# Mutating a minibinder against 2-C-methyl-D-erythritol 2,4-cyclodiphosphate synthase

Let us begin with a proline, the residue whose side chain closes back onto its own backbone to form a rigid, nonpolar ring. This one sat in a surface loop of our target, 2-C-methyl-D-erythritol 2,4-cyclodiphosphate synthase from Chloroflexota.

The target sequence: MRVGTGFDVHNLNNNRKLILGGVEIPFGKGLEGHSDGDVVIHAIIDSLLGASGLGDIGQYFPSSDMKYKDINSISLLESTLEIINAAGWSIGNIDVTIIAQEPKLSTFIELIKTSLSTALNIKSNLINIKATTTDGLGFIGQGKGIACQSVALIE

The starting design, a 64-residue minibinder: DKPLFFNGMVEYYRLRDAGKYDEAMKVLKYLIKNLKNEEYIDDARHWARLLKKQAAEAAAKAAQ

Backbone model:
């Protein structure tokens, strides 16, 4: 068994859709990035690659490569599953913390779990999703960005 | 029910951030009255309670 962690953060922008874990969230703002800006999926990818000892998301899906421009991050997650499986690893469990002042995410937690468990071909109870604020502190508390931390166990 | 909730919540956020608290509350009240999904209704009610507090605080500050 091995453990890995991932952390990602993106700016909020008024002209983008908010996608978290492959689920569109109504907000009127979205996250910047070369892909769809899905900070949840990006953190999970890094945790899986980290646990596998295979590097990070930028090594496999560089932002300079035009074939990843505006790509759905679910596709990157599916590719990551193939990479870790080819190295002989399977997912044990994943624990995710979304750090956002807004929007309220509680209504969407189960949809996010279903989206991620489907993409990773694992039981939904192997993925836990938590959301927290920073109590109005810092750039996250001021609504300038959203962060995500992921911890993954592989076996 | 999903398109009504999505469009309404986006409109609520935009009006609230523009300081148009009465208009933002009208959007939330419309959602509460017309949505059928209980989780969506509960979400809209949550925001209505917070908006009421925010509007009262803004009115008190303007009176200083």
């Amino acid at each position: 068994m091995r453990v890995g962690t991932g952390f990602d953060v993106h700016n909020l922008n008024n002209n983008r859709k908010l996608i978290l874990g492959g689920v569109e969230i109504p907000f009127g703002k979205g996250l910047e990035g070369h892909s769809d800006g899905d900070v949840v999926i990006h953190a999970i990818i890094d945790s899986l690659l980290g646990a596998s000892g295979l590097g990070d998301i930028g090594q496999y899906f560089p932002s300079s490569d035009m074939k990843y421009k505006d790509i759905n991050s679910i596709s990157l997650l599916e590719s990551t599953l193939e990479i870790i499986n080819a190295a002989g690893w399977s997912i044990g469990n994943i624990d995710v913390t979304i750090i956002a002042q807004e929007p309220k995410l509680s209504t969407f937690i189960e949809l996010i779990k279903t989206s991620l468990s489907t993409a990773l071909n694992i039981k939904s109870n192997l993925i836990n999703i938590k959301a927290t604020t920073t109590d109005g502190l810092g750039f996250i508390g001021q609504g300038k960005g959203i962060a995500c931390q992921s911890v993954a166990l592989i076996e | 029910d999903k398109p009504l909730f999505f469009n309404g919540m986006v409109e609520y956020y935009r009006l609230r951030d523009a300081g148009k608290y009465d208009e933002a509350m009208k959007v939330l009240k419309y959602l509460i009255k017309n949505l059928k999904n209980e989780e969506y209704i509960d979400d809209a009610r949550h925001w209505a309670r917070l908006l009421k507090k925010q509007a009262a605080e803004a009115a008190a500050k303007a009176a200083q």

Every structure and binding effect here was inferred by computation, and none was measured. Each trial mutated the parent, meaning the best design up to that point, and all mutations were in the binder.

## Trial 1: F6N+V10T+Y13V+H46W

The starting design could not be placed reliably on the target, so its residues had no assignable partners. The first trial changed Phe6, Val10 and Tyr13 on its helix 1, and His46 on helix 3. The predicted effect was negative. The variant's placement was also uncertain, leaving no contacts to explain why.

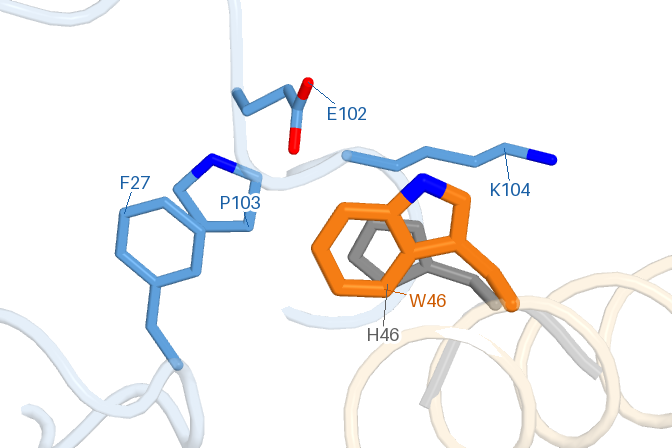
H46W with target Phe27, Glu102, Pro103 and Lys104, showing the old side chain in gray, the new one in orange and target residues in blue. Only one of the repeated predictions is pictured each time, with dashes for its possible hydrogen bonds; the description keeps to bonds found in a majority of the models.

## Trial 2: F5Y+M9V+R16L+E39W

Next, the binder's charged Arg16 and Glu39 became hydrophobic, Phe5 gained a hydroxyl, and Met9 was shortened. Predicted binding was reduced, and again no dependable interface emerged.

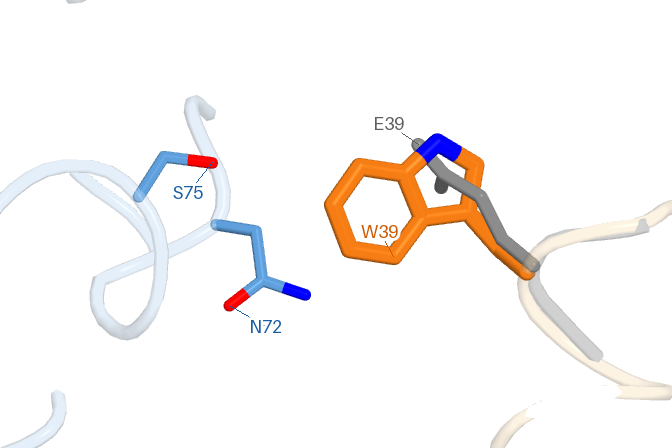
E39W with target Asn72 and Ser75, the old binder overlaid on the new pose.

## Trial 3: F6R+M9A+V10I+Y13D

This trial put charges in place of the binder's Phe6 and Tyr13, trimmed Met9 and enlarged Val10. The combination was computed to be unfavorable, with the binding mode still unresolved.

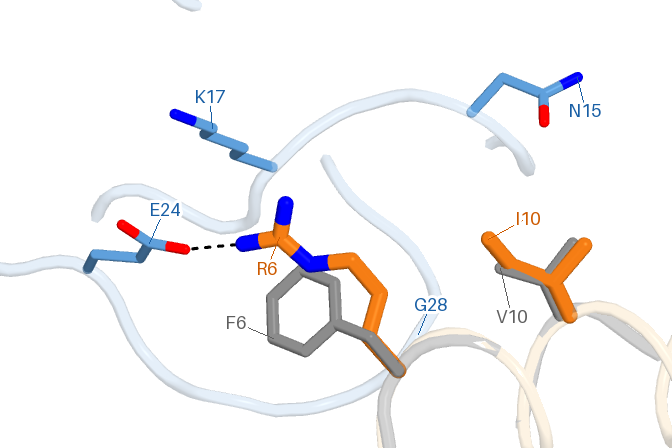
F6R and V10I in an overlay with target Asn15, Lys17, Glu24 and Gly28.

## Trial 4: D43Q

A single mutation exchanged Asp43, on binder helix 3, for a longer, neutral amide. It was predicted to impair binding. Removing that charge was not enough to settle the binder on a site.

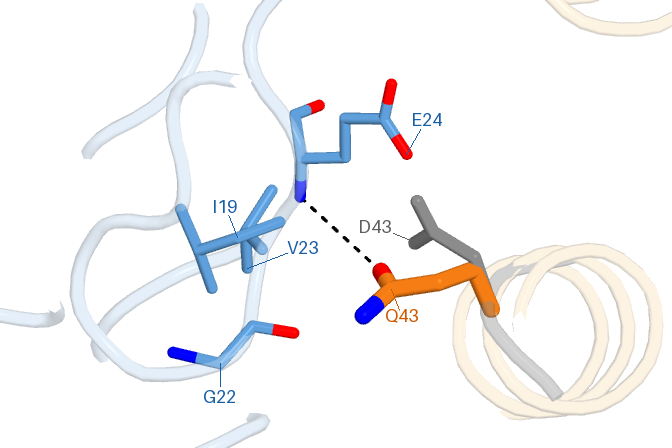
D43Q in an overlay with target Ile19, Gly22, Val23 and Glu24.

## Trial 5: Y13F+D17P+E39R+D43E

Here the binder's Tyr13 lost its hydroxyl, Asp17 became proline, Glu39 reversed its charge and Asp43 grew longer. The predicted effect was negative. Proline may have strained helix 1, but without a trustworthy complex that remained a guess.

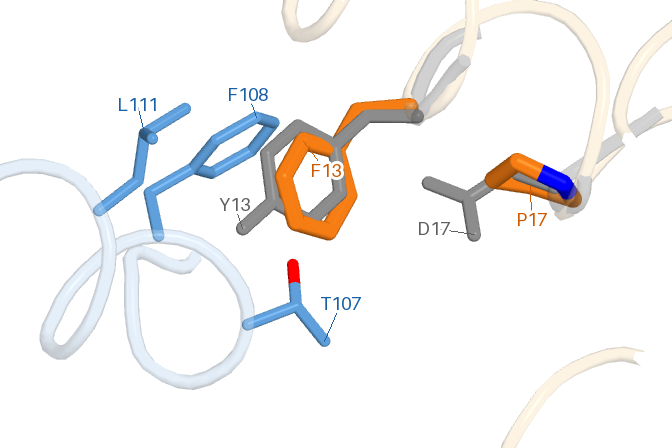
Y13F and D17P in an overlay with target Thr107, Phe108 and Leu111.

## Trial 6: F6I

The flat ring of binder Phe6 gave way to a branched aliphatic side chain. Predicted binding was reduced, for reasons the uncertain structure could not reveal. The starting design remained the parent.

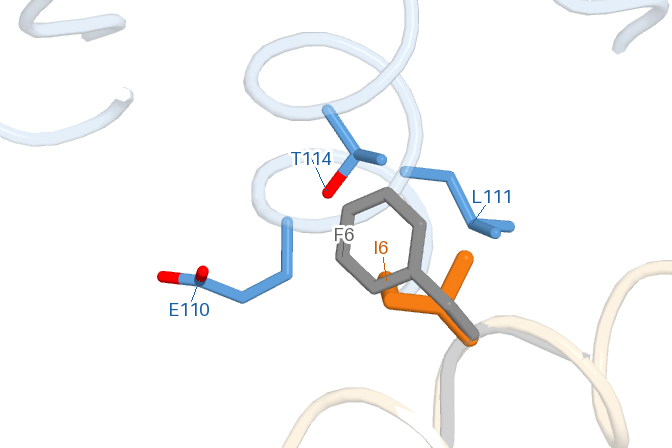
F6I in an overlay with target Glu110, Leu111 and Thr114.

## Trial 7: D43Y

Binder Asp43, still without a defined partner, now became tyrosine. Predicted binding was improved, and this variant became the parent.

For the first time, the binder took up a well-defined position. Its Tyr43 lay against target Lys104, Thr107 and Phe108, and hydrogen-bonded to the Lys104 backbone. A broad ring tipped with a hydroxyl probably supplied an anchor that aspartate and glutamine had not provided in this background.

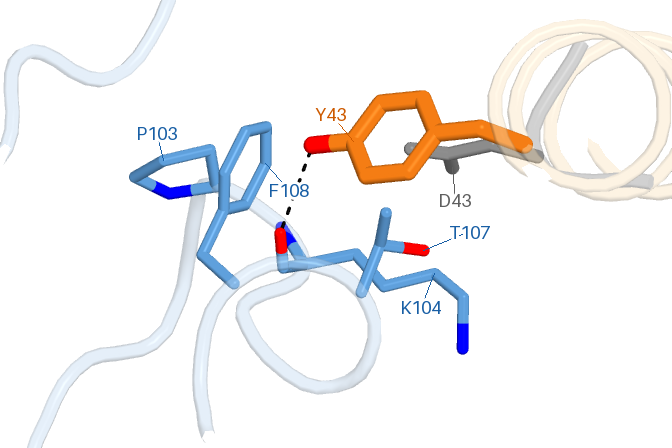
D43Y with target Pro103, Lys104, Thr107 and Phe108.

## Trial 8: F6W+Y13S+E39H+Y43F

In the new parent, binder Phe6 rested on target Glu24 and Pro26, Tyr13 met target Phe27, and Glu39 grazed target Thr107. All three changed, and Tyr43 lost its hydroxyl.

The set was computed to be strongly unfavorable, and the binder no longer had a clear position. Losing that hydroxyl or the ring at position 13 could have contributed, but the effects were not separable.

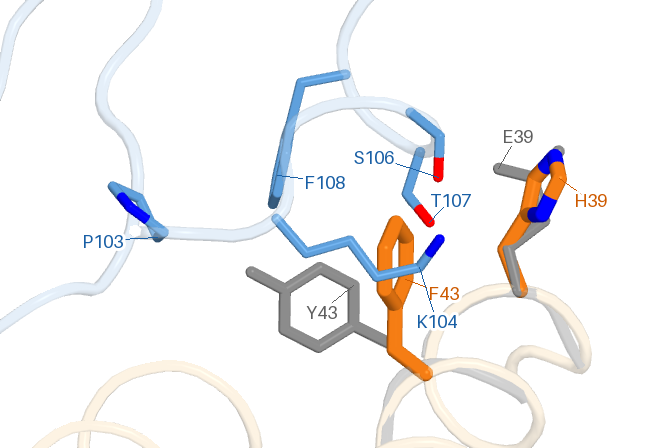
Y43F and E39H laid onto the parent's pose, with target Pro103, Lys104, Ser106, Thr107 and Phe108.

## Trial 9: F5N+F6E+V10E+Y43Q

Binder Phe5 touched target Pro26, Phe6 touched target Glu24 and Pro26, and Val10 touched target Gly28. These became polar or acidic, while Tyr43, beside target Lys104, became glutamine.

Predicted binding was greatly reduced, and the interface became indeterminate. Side chains that prefer water were probably poor cover for the proline, and the new acids may have been repelled by target Glu24.

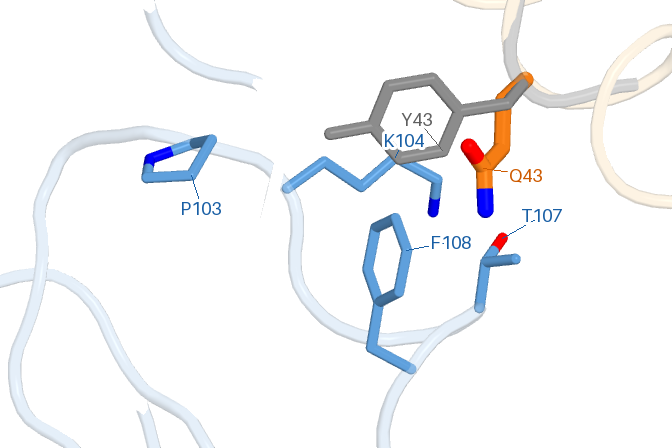
Y43Q laid onto the parent's pose, with target Pro103, Lys104, Thr107 and Phe108.

## Trial 10: K2F+V10L+Y12M+Y43D

Binder Lys2 and Tyr12, neither in lasting contact with the target, became phenylalanine and methionine. Val10, against target Gly28, became leucine. Tyr43, against target Lys104, Thr107 and Phe108, returned to aspartate.

The predicted effect was strongly positive, and all four mutations entered the parent.

Binder Phe2 now nestled against target Phe108 and Leu111, and Leu10 covered target Pro26 and Phe27. The restored Asp43 formed a salt bridge with target Lys104, and both touched and hydrogen-bonded to target Thr107. Met12 found no regular partner. Elsewhere, binder Tyr13 gained target Pro26 and Pro103, Glu39 settled against target Thr107, and Trp47 left target Lys104.

Better hydrophobic coverage by helix 1 was a likely reason, although no mutation was isolated. Notice that tyrosine at position 43 had helped earlier yet was dispensable here, which suggested that its value depended on the rest of the interface.

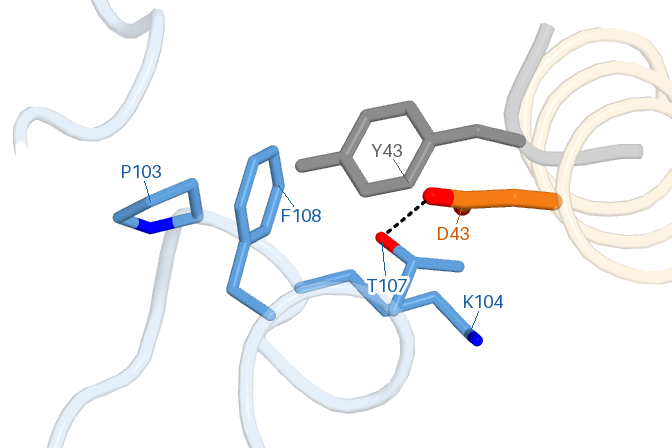
Y43D with target Pro103, Lys104, Thr107 and Phe108.

## Trial 11: F6R

Binder Phe6, now lying across target Glu24, Ile25 and Pro26, became arginine. This mutation alone was predicted to impair binding severely, and the binder could no longer be placed with confidence. Although arginine could in principle pair with target Glu24, this stretch of loop apparently preferred a broad, nonpolar ring.

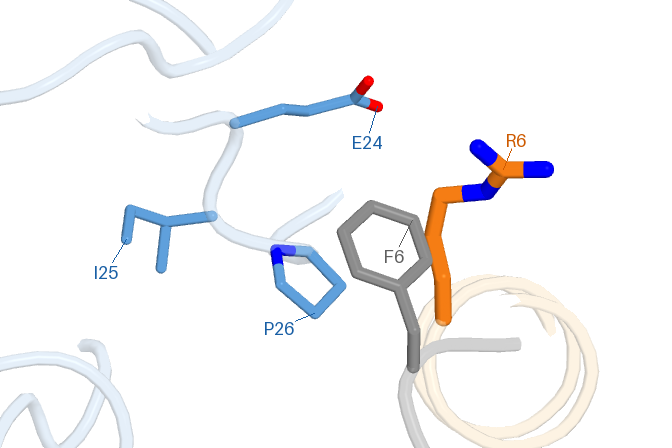
F6R with target Glu24, Ile25 and Pro26.

## Trial 12: F2L+F6Y+M9L+L10Q

Four binder residues changed together: Phe2, on target Phe108 and Leu111, and Phe6, Met9 and Leu10, which surrounded target Pro26. The result was computed to be highly unfavorable.

Binder Leu2 kept target Leu111 but lost Phe108, while Leu9 touched target Pro26 and Phe108. Tyr6 added a hydrogen bond to target Glu24. Gln10 stayed on target Pro26 but traded packing against Phe27 for a hydrogen bond to its backbone. Binder Trp47 also lost target Glu102.

The new hydrogen bonds probably did not repay the lost packing, since polar groups must give up water to form them.

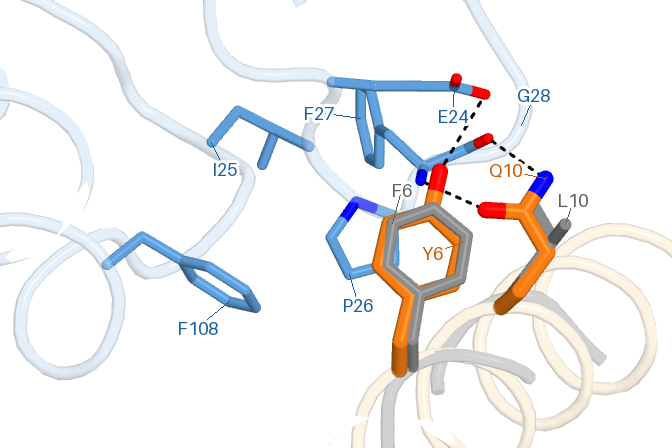
F6Y and L10Q with target Glu24, Ile25, Pro26, Phe27, Gly28 and Phe108.

## Trial 13: H46Y

Binder His46, which leaned on target Lys104, became tyrosine. Predicted binding was essentially unchanged, so the parent stayed. Tyr46 met the same lysine, suggesting that either ring served about equally well.

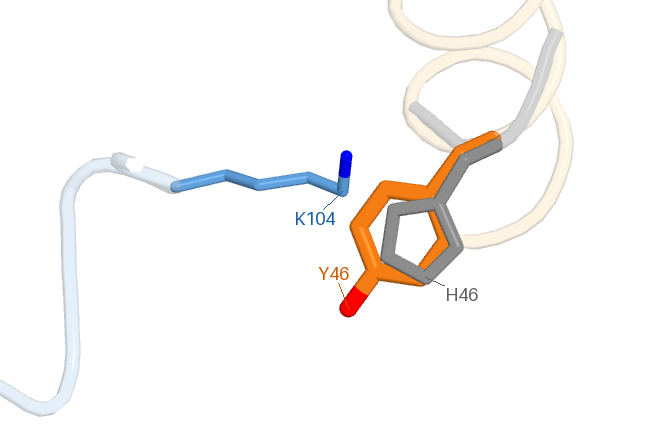
H46Y with target Lys104.

## Trial 14: Y13L+R14E+R16F+E39D

Of the binder residues mutated here, Tyr13 spanned target Pro26, Phe27 and Pro103, and Arg14 brushed target Gly28. Arg16 made a salt bridge with target Glu102, and Glu39 rested on target Thr107.

The predicted effect was strongly negative, and no reliable arrangement remained. Removing the spanning ring and the salt bridge together was a plausible cause, though neither could be singled out.

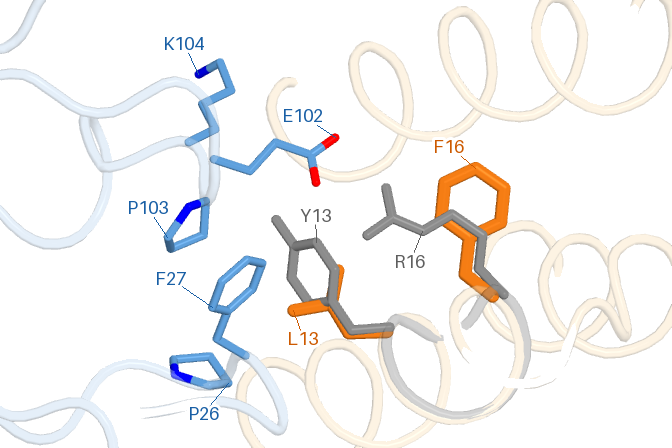
Y13L and R16F laid onto the parent's pose, with target Pro26, Phe27, Glu102, Pro103 and Lys104.

## Trial 15: E11L+H46Y+W47E+L50V

This trial changed binder His46, against target Lys104, and Trp47, against target Glu102. It also changed binder Glu11 and Leu50, which had no persistent target contacts.

The combination was predicted to improve binding, and all four mutations were carried forward. Tyr46 stayed against target Lys104, Glu47 only skimmed that lysine, and Leu11 and Val50 remained without steady partners.

The contacts did not readily explain the gain. H46Y had been neutral alone, which pointed to the other mutations or to their combination. An acid near target Lys104 might have helped electrostatically.

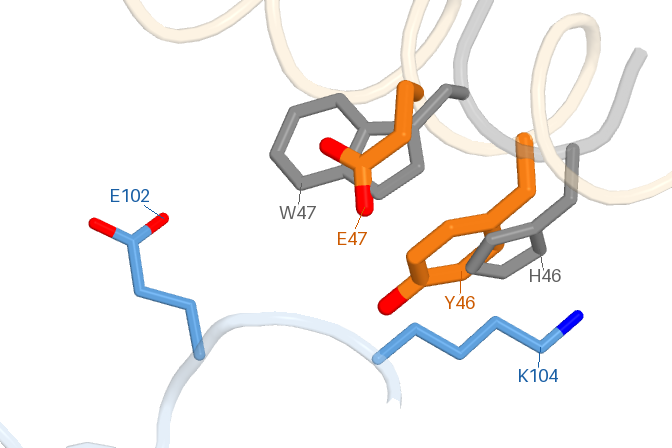
W47E and H46Y with target Glu102 and Lys104.

## Trial 16: L10M

Binder Leu10, on target Pro26 and Phe27, became the unbranched methionine. The exchange was computed to be unfavorable.

Met10 kept both partners, and binder Arg16 was no longer near the like charge of target Lys29, so the contacts did not account for the loss. Perhaps leucine fitted more snugly, or the flexible methionine cost more to hold still.

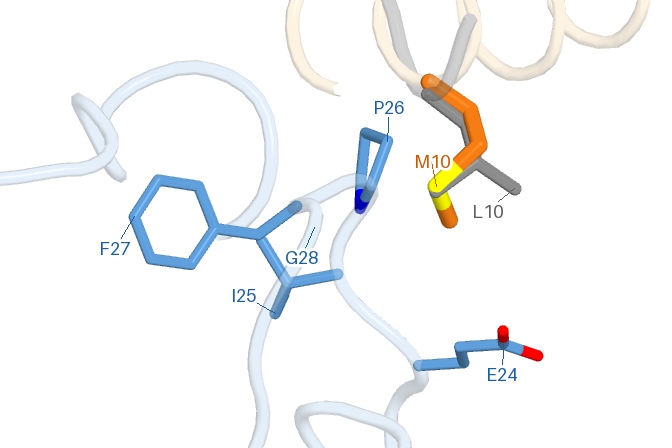
L10M with target Glu24, Ile25, Pro26, Phe27 and Gly28.

## Trial 17: Y13I

Isoleucine replaced binder Tyr13, which touched Pro26 and Phe27 in one target loop and Pro103 in another. Predicted binding was sharply reduced, and the binder's position became uncertain. The shorter, branched side chain probably could not bridge the loops, a reading consistent with the leucine variant in trial 14.

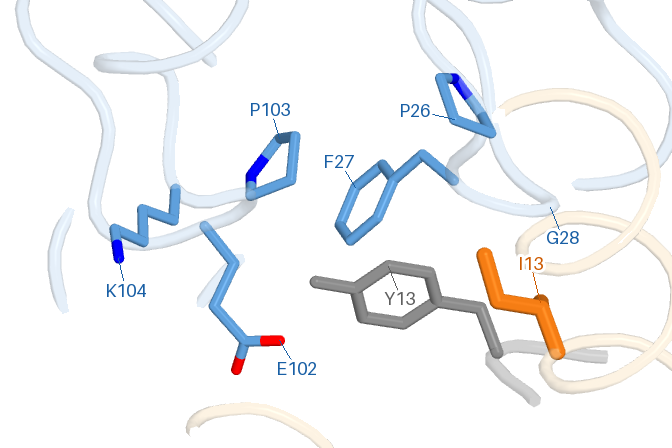
Y13I with target Pro26, Phe27, Gly28, Glu102, Pro103 and Lys104.

## Trial 18: D1E+F2L+L10Q+E57K

Binder Phe2, on target Phe108 and Leu111, and Leu10, on target Pro26 and Phe27, changed alongside Asp1 and Glu57, which lacked stable target partners. Together, the mutations were predicted to impair binding greatly.

The binder shifted. Its Leu2 made only glancing contact with target Phe108 and Leu111, and Gln10 again touched target Pro26 and hydrogen-bonded to the Phe27 backbone. Binder Glu1 and Lys57 stayed unengaged. Because F2L+L10Q also appeared in trial 12, weaker hydrophobic packing at one or both positions was the likeliest explanation.

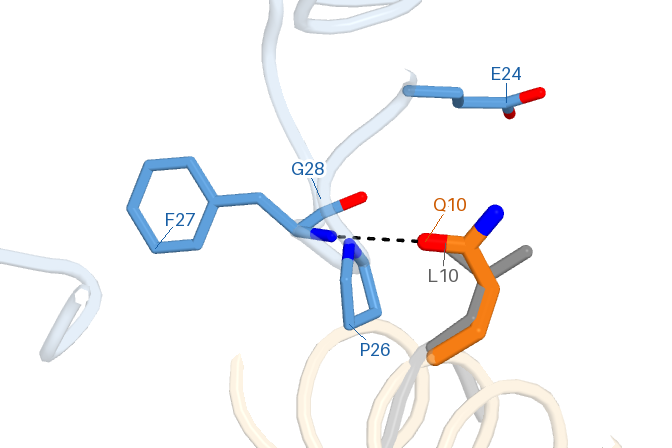
L10Q with target Glu24, Pro26, Phe27 and Gly28.

## The final design: K2F+V10L+E11L+Y12M+H46Y+W47E+L50V

The best design came from trial 15. Its predicted binding was greatly improved over the start, and its interface was modelled with confidence.

The final sequence: DFPLFFNGMLLMYRLRDAGKYDEAMKVLKYLIKNLKNEEYIDDARYEARVLKKQAAEAAAKAAQ

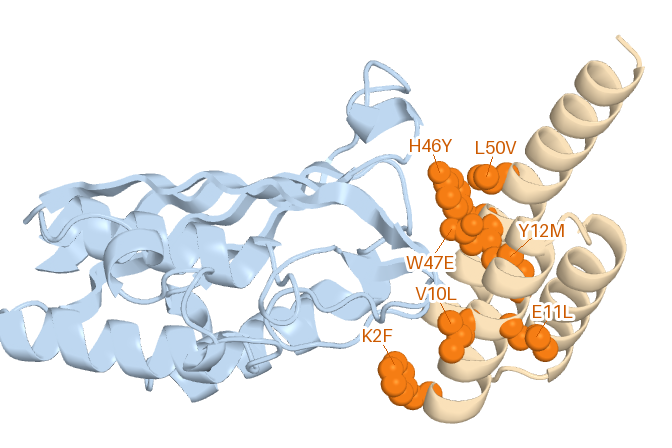
The whole final complex, with the target in pale blue, the binder in pale orange and side chains that differ from the start as orange spheres.

## What this target wanted from a binder

The predictions favored a hydrophobic face on binder helix 1, gathered around the proline we began with, target Pro26. Binder Phe6, Met9, Leu10 and Tyr13 all touched it. Single mutations gave the clearest support to phenylalanine at position 6, leucine over methionine at 10, and tyrosine at 13, where the ring also reached target Phe27 and Pro103. On the target's helix, binder Phe2 covered Phe108 and Leu111, and binder Phe5 joined it on Phe108, although the support for these two rings came only from grouped mutations.

Binder helix 3 supplied a more polar edge. Its Glu39, Tyr40 and Asp43 met target Thr107, with Asp43 providing a hydrogen bond, and either histidine or tyrosine at position 46 suited target Lys104. Back on helix 1, Arg16 paired with target Glu102 despite lying near target Lys29.

The predictions argued against a charge at position 6, an aliphatic replacement at 13, and shrinking position 2 while making 10 polar. Above all, they favored keeping close nonpolar coverage of target Pro26, Phe27, Phe108 and Leu111 over trading it for extra hydrogen bonds.